Designing a nanobody against the sulfur oxidation protein DsrF

A glutamate sits at the end of a short loop on DsrF, just where the chain enters a strand. It belongs to an acidic, partly aromatic patch on this intracellular sulfur oxidation protein from Oceanospirillales. The target sequence, possibly a single domain of the protein, was: MASLCILSSHTPYGSTLVRDGIETLLVAASYDLDTALVALGPGILQLLKEQAPDALPGKNTSSMLMALELYGVESVYVCQEDLHEYGLTCEDLLIETKAIARSELAGLLSSFDHVLNF

The starting binder was a nanobody of 125 residues: QVQLVESGGGLVQAGGSLRLACIASGRTSSIRRMAWFRQAPGKEREFVAAITRRTGFEYYGESVKGRFTISRDNAKNTVYLQMNRLKPEDTAVYFCAAAVRGSNNRRQPEGYAFWGQGTQVTVSS

That glutamate is the target's Glu74. Numbering runs sequentially along each chain, without an antibody scheme. Every structure and every effect on binding described here was computed, and none was measured. The starting nanobody had no reliably predicted position on the target. In each round, a script made substitutions in the working design, the best one so far, and the variant was compared with it.

Round 1. With the binder's Tyr59 to Asp in CDR2 and Gly102 to Ala in CDR3, predicted binding suffered. The pair traded an aromatic ring for a negative charge and added a methyl group to a flexible loop position. Neither version had a dependable placement, so contacts could not explain the decline, and both substitutions were dropped.

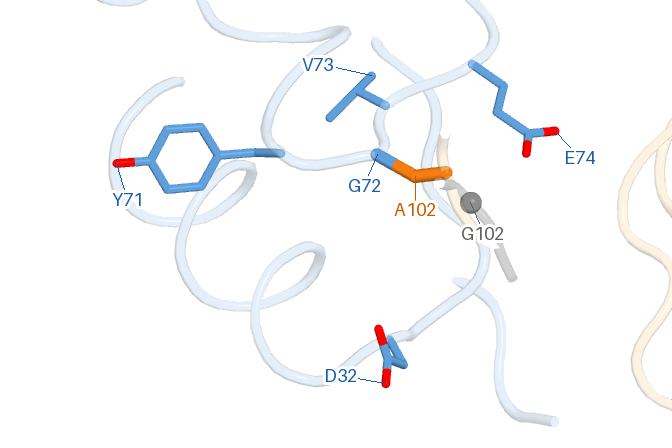
Gly102 to Ala near the target's Asp32, Gly72 and Glu74, with the old side chain in gray, the new one in orange and target residues in blue. Dashes in these pictures mark polar contacts in a single prediction; the discussion ignores those that don't recur across predictions.

Round 2. Introduced alone, the binder's Gly102 to Arg was a setback for predicted binding. A positive charge might seem suited to an acidic surface, but the complex remained uncertain. Both variants that replaced this glycine had now fared worse, perhaps because CDR3 needed its flexibility. Gly102 stayed.

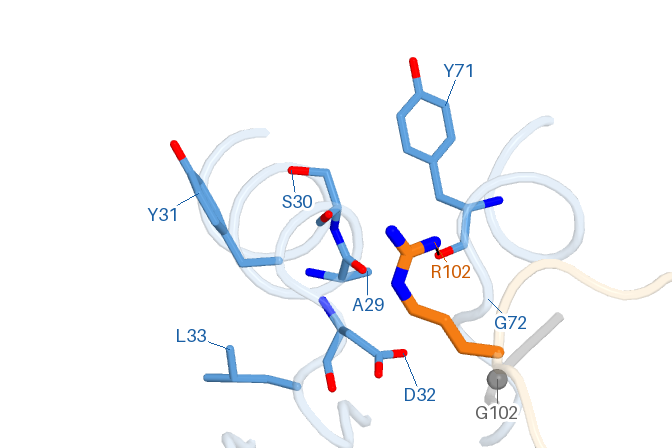
Gly102 to Arg, with the target's Ser30, Asp32 and Tyr71.

Round 3. When Thr55 to Ile and Phe57 to Leu in CDR2 were introduced with Arg101 to Asn in CDR3, modelled binding weakened. The binder gave up a hydroxyl, an aromatic ring and a positive charge at once. With still no trustworthy interface, the loss could not be traced to any one of them, and none was kept.

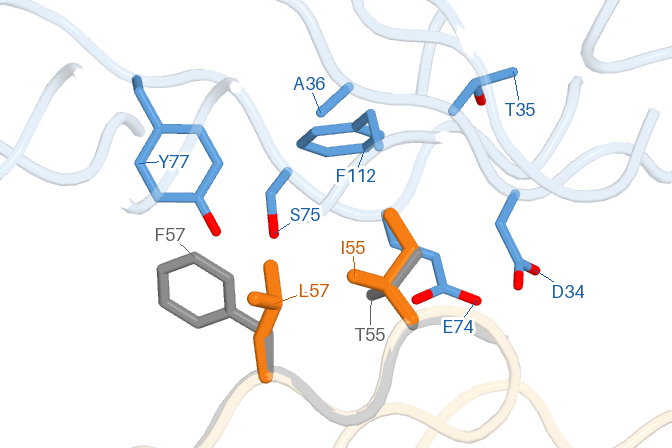
Phe57 to Leu and Thr55 to Ile near the target's Glu74, Ser75 and Tyr77, with the old binder laid onto the new pose.

Round 4. In the presence of Arg54 to Tyr in the binder's CDR2, computed binding appeared diminished. Removing a positive charge could plausibly hurt against an acidic patch, though there were no reliable contacts to support that reading. The starting sequence remained the working design.

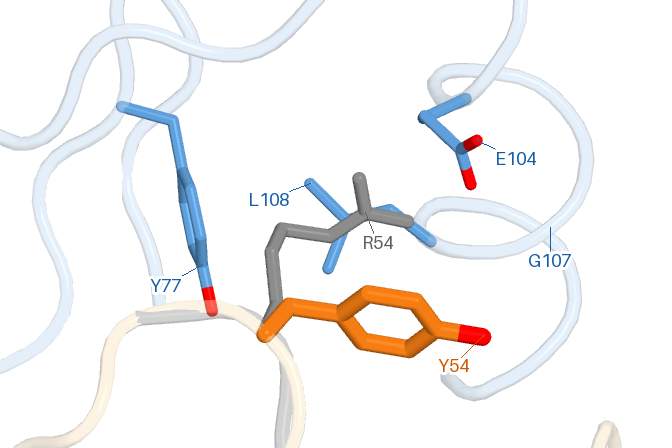
Arg54 to Tyr near the target's Tyr77, Glu104 and Leu108, with the old binder laid onto the new pose.

Round 5. Introducing Thr52 to Leu in CDR2 and Asn104 to Arg in CDR3 gave tighter predicted binding. For the first time, the nanobody took up a well-defined position. Its Leu52 rested against the target's Glu74, while its Arg104 brushed Ala29, Ser30 and the stretch from Glu69 to Gly72. Leucine may have covered the hydrocarbon part of the glutamate, and arginine added a charge complementary to the site, but their contributions could not be separated. Both entered the working design.

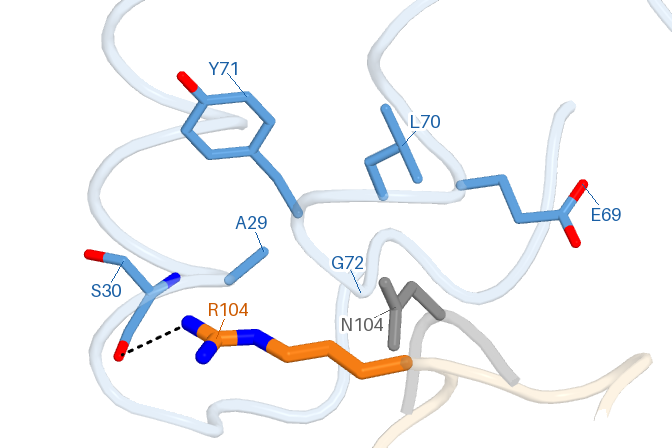
Asn104 to Arg, with the target's Ala29, Ser30 and Glu69 through Gly72.

Round 6. As for Arg106 to Gly in the binder's CDR3, predicted binding suffered. The arginine had lain against the target's Glu69, formed a salt bridge with it and hydrogen-bonded to the backbone of Val73. Glycine has no side chain for any of those jobs, which probably explains why the placement became uncertain again. Arg106 was retained.

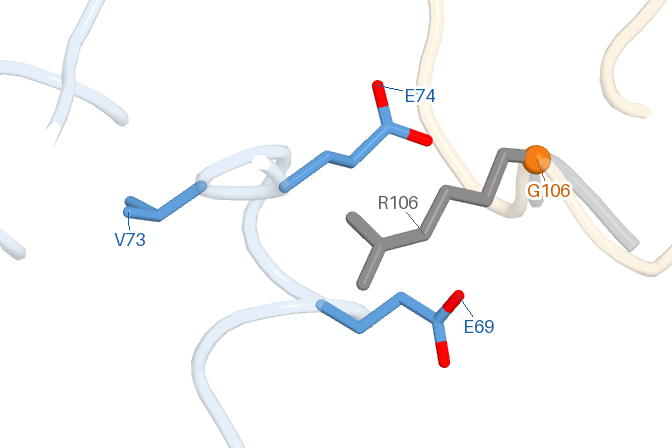
Arg106 to Gly, with the target's Glu69, Val73 and Glu74.

Round 7. Placed in the binder's CDR2, Gly56 to Asp set back modelled binding. The glycine had only grazed the target's Lys98. An aspartate might have paired with that lysine, but the variant had no dependable position at all. So light a contact explains little; the loop may have needed a backbone shape that glycine adopts easily. The substitution was discarded.

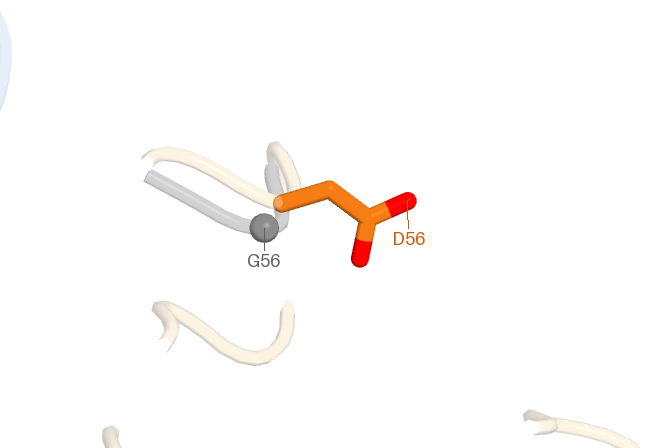
Gly56 to Asp, with no target residue near enough to be drawn.

Round 8. When Thr55 to Ile was introduced into the working design, this time alone, predicted binding weakened. The binder's threonine had just skimmed the target's Tyr77, whereas isoleucine packed against it. The fuller contact did not account for the result, and it showed that more packing need not make a better design. Thr55 stayed.

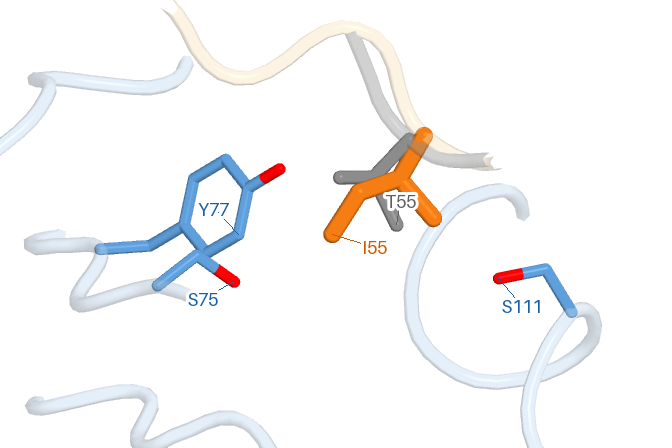
Thr55 to Ile, with the target's Ser75, Tyr77 and Ser111.

Round 9. With Leu52 to Tyr in the binder's CDR2, computed binding appeared greatly diminished. Leucine had sat against the target's Glu74, and with tyrosine the complex lost its defined arrangement. The long, rigid ring was probably a poor fit for a space that suited a compact aliphatic side chain. Leu52 was kept.

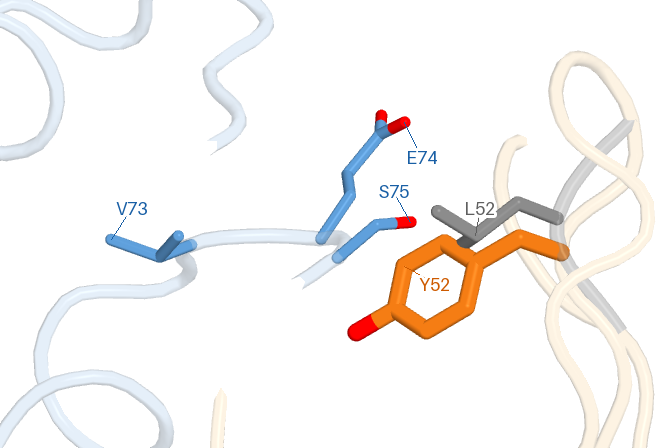
Leu52 to Tyr, with the target's Val73, Glu74 and Ser75.

Round 10. Combining Arg54 to Ile and Phe57 to Leu in CDR2 with Arg106 to His in CDR3 gave much looser predicted binding. The binder's Arg54 had made a salt bridge with the target's Asp34 and a hydrogen bond to the Ser111 backbone. Its Phe57 had covered the target's Ser75, Val76, Tyr77, Thr97 and Lys98, and its Arg106 had held Glu69 and Val73. The replacements were all shorter, and none reliably carries a positive charge. The variant could not be placed with confidence, blame could not be divided, and all three were dropped.

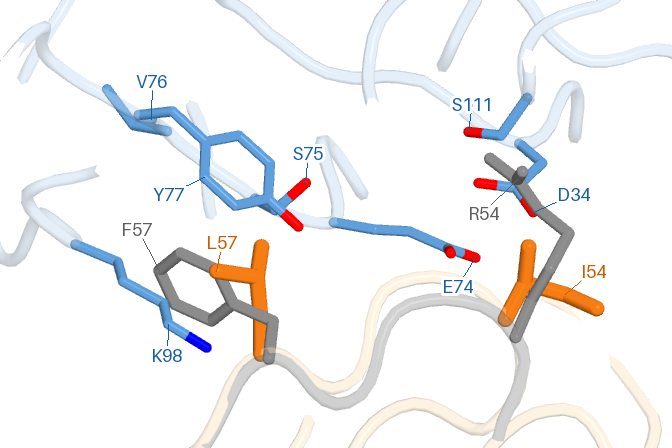
Phe57 to Leu and Arg54 to Ile near the target's Asp34, Tyr77 and Ser111, with the variant laid onto the earlier design's pose.

Round 11. In the case of Phe57 to Tyr in CDR2, together with Asn105 to His and Gln108 to Glu in CDR3, predicted binding improved greatly. The binder's Tyr57 still packed against the target's Ser75, Tyr77 and Lys98, no longer against Thr97, and now hydrogen-bonded to the Val76 backbone. Tyrosine suits such a spot because it keeps the ring and adds a hydroxyl. Binder positions 105 and 108 made no lasting target contact before or after. Elsewhere, the framework's Lys65 gained a salt bridge with the target's Glu96, while Arg106 lost its bridge to Glu69. Tyr57 offered the most visible explanation, but it was never tested alone. All three joined the working design.

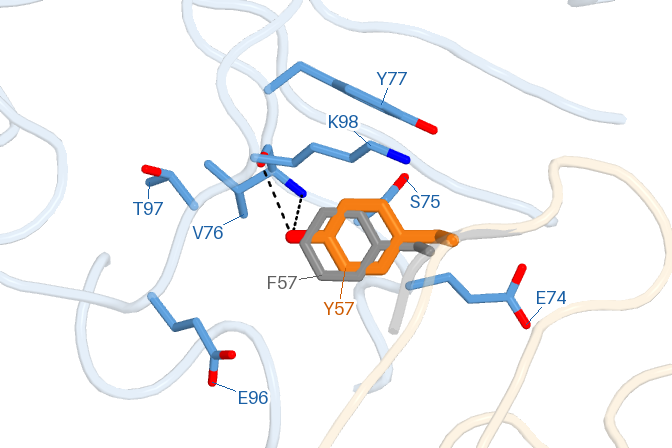
Phe57 to Tyr, with the target's Ser75, Val76, Tyr77 and Lys98.

Round 12. Introduced into the binder's CDR1, Arg32 to Thr was a large setback for modelled binding. The arginine had formed salt bridges with the target's Asp32 and Glu74 and a hydrogen bond to the Leu33 backbone. Short, neutral threonine made no steady contact. The binder also lost the links from Lys65 to the target's Glu96, from Gly102 to Asp32 and from Ser103 to Gly72. Its Arg104 picked up a salt bridge with the target's Asp32, apparently too little to compensate. Arg32 stayed.

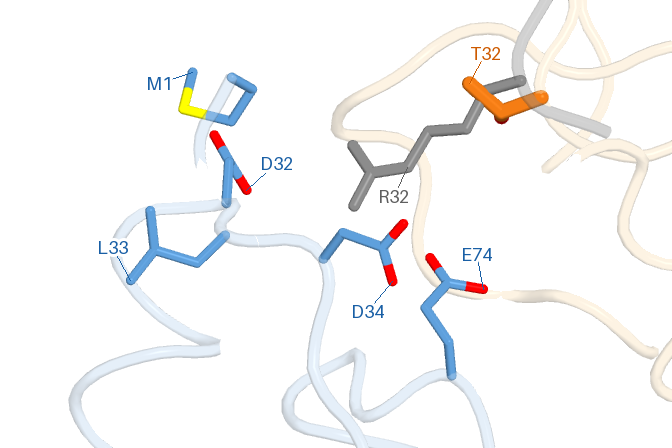
The binder's Arg32 to Thr, with the target's Asp32, Leu33 and Glu74.

Round 13. When Thr55 to Asp was made in the binder's CDR2, predicted binding weakened sharply. Where threonine had only grazed the target's Tyr77, aspartate packed against it and hydrogen-bonded to both it and Ser75. Elsewhere, the binder's Arg54 gained packing against Asp34, Ser103 bonded to the Val73 backbone and Arg106 recovered its Glu69 salt bridge. However, Arg54 lost its bond to Ser111, Lys65 its bridge to Glu96 and Arg104 its packing against Tyr71. Isoleucine and aspartate had each increased local contact and fared worse, suggesting that the wider interface fitted best with a light touch here. Thr55 was retained.

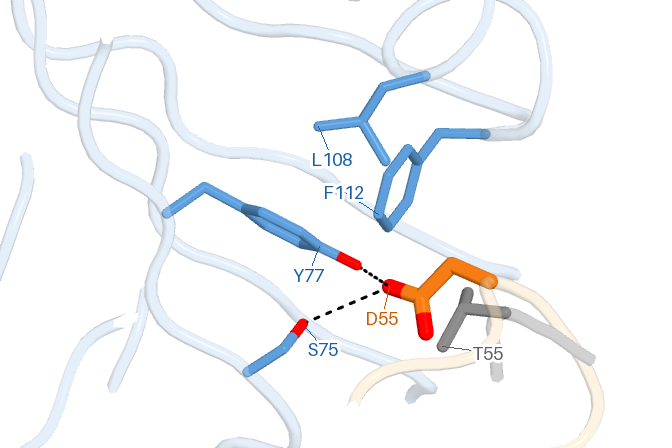
Thr55 to Asp, with the target's Ser75, Tyr77, Leu108 and Phe112.

Round 14. In the presence of Ala113 to Asp in the binder's CDR3, computed binding appeared enhanced. Neither residue made steady contact with the target. The binder's Arg106 regained its salt bridge with the target's Glu69, while its Arg32 lost the hydrogen bond to the Leu33 backbone. The effect was presumably indirect, perhaps through the shape of the loop. Asp113 entered the working design.

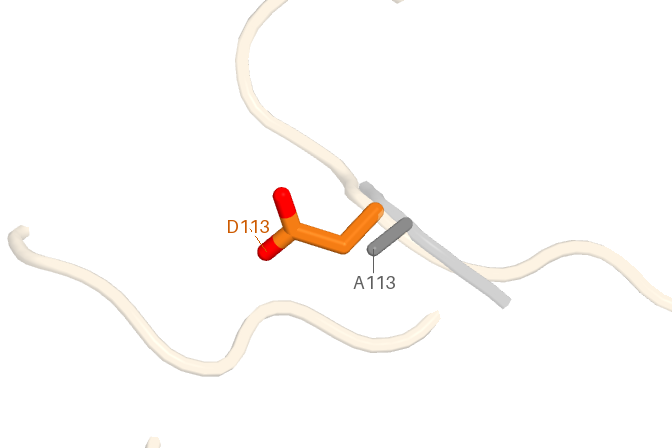
Ala113 to Asp, with no target residue within drawing range.

Round 15. Introducing Leu52 to Lys in CDR2 and Arg104 to Asp in CDR3 gave far looser predicted binding. The binder's Leu52 had packed against the target's Glu74, and its Arg104 against Tyr71. Lysine might have paired with the glutamate, but the variant had no reliable placement. Losing leucine's fit, bringing a negative charge toward an acidic surface, or both could have been responsible. Neither substitution was kept.

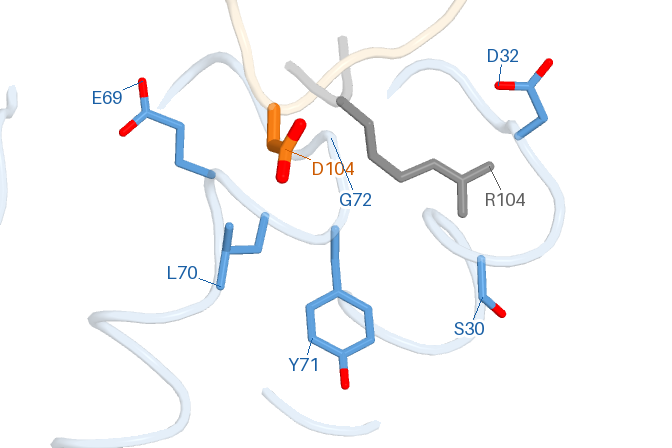
Arg104 to Asp, with the target's Asp32, Glu69 and Tyr71.

The best design overall came from round 14, with a confidently modelled interface and far better predicted binding than the start. It carried Thr52 to Leu, Phe57 to Tyr, Asn104 to Arg, Asn105 to His, Gln108 to Glu and Ala113 to Asp. Its sequence was: QVQLVESGGGLVQAGGSLRLACIASGRTSSIRRMAWFRQAPGKEREFVAAILRRTGYEYYGESVKGRFTISRDNAKNTVYLQMNRLKPEDTAVYFCAAAVRGSRHRREPEGYDFWGQGTQVTVSS

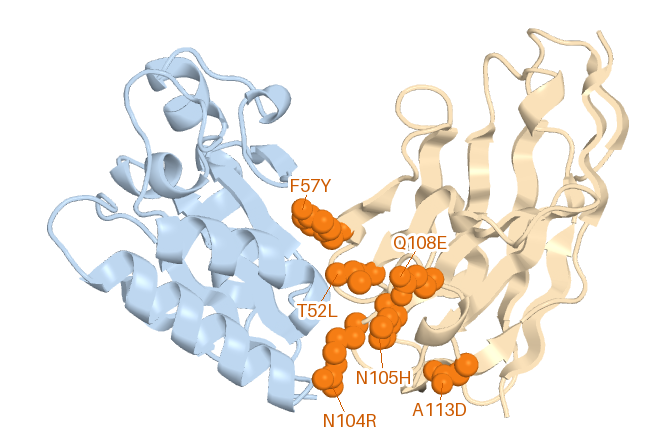
The whole final complex, with the target in pale blue, the binder in pale orange and side chains that differ from the start as orange spheres.

For this target, the predictions favored long, positive side chains facing the acidic residues. The binder's Arg32 paired with the target's Asp32 and Glu74, Arg54 with Asp34, Arg106 with Glu69, Arg107 with Glu69 and Glu96, and Lys65 with Glu96. Single substitutions supported Arg32 and Arg106 most directly, while Arg107 and Lys65 were never varied.

Around those charges, the models favored a close fit. The target's Glu74 was packed against the binder's Leu52 and hydrogen-bonded through its side chain to Ser103 and its backbone to Tyr59. The binder's Tyr57 lay along the target strand from Ser75 to Tyr77, and its Arg104 rested on Tyr71. The predictions argued against shortening the interface arginines, putting tyrosine at binder position 52, replacing Gly56 or Gly102, and trading Thr55 for isoleucine or aspartate to gain contact. Added acidic residues were favored only at binder positions that made no steady contact with the target.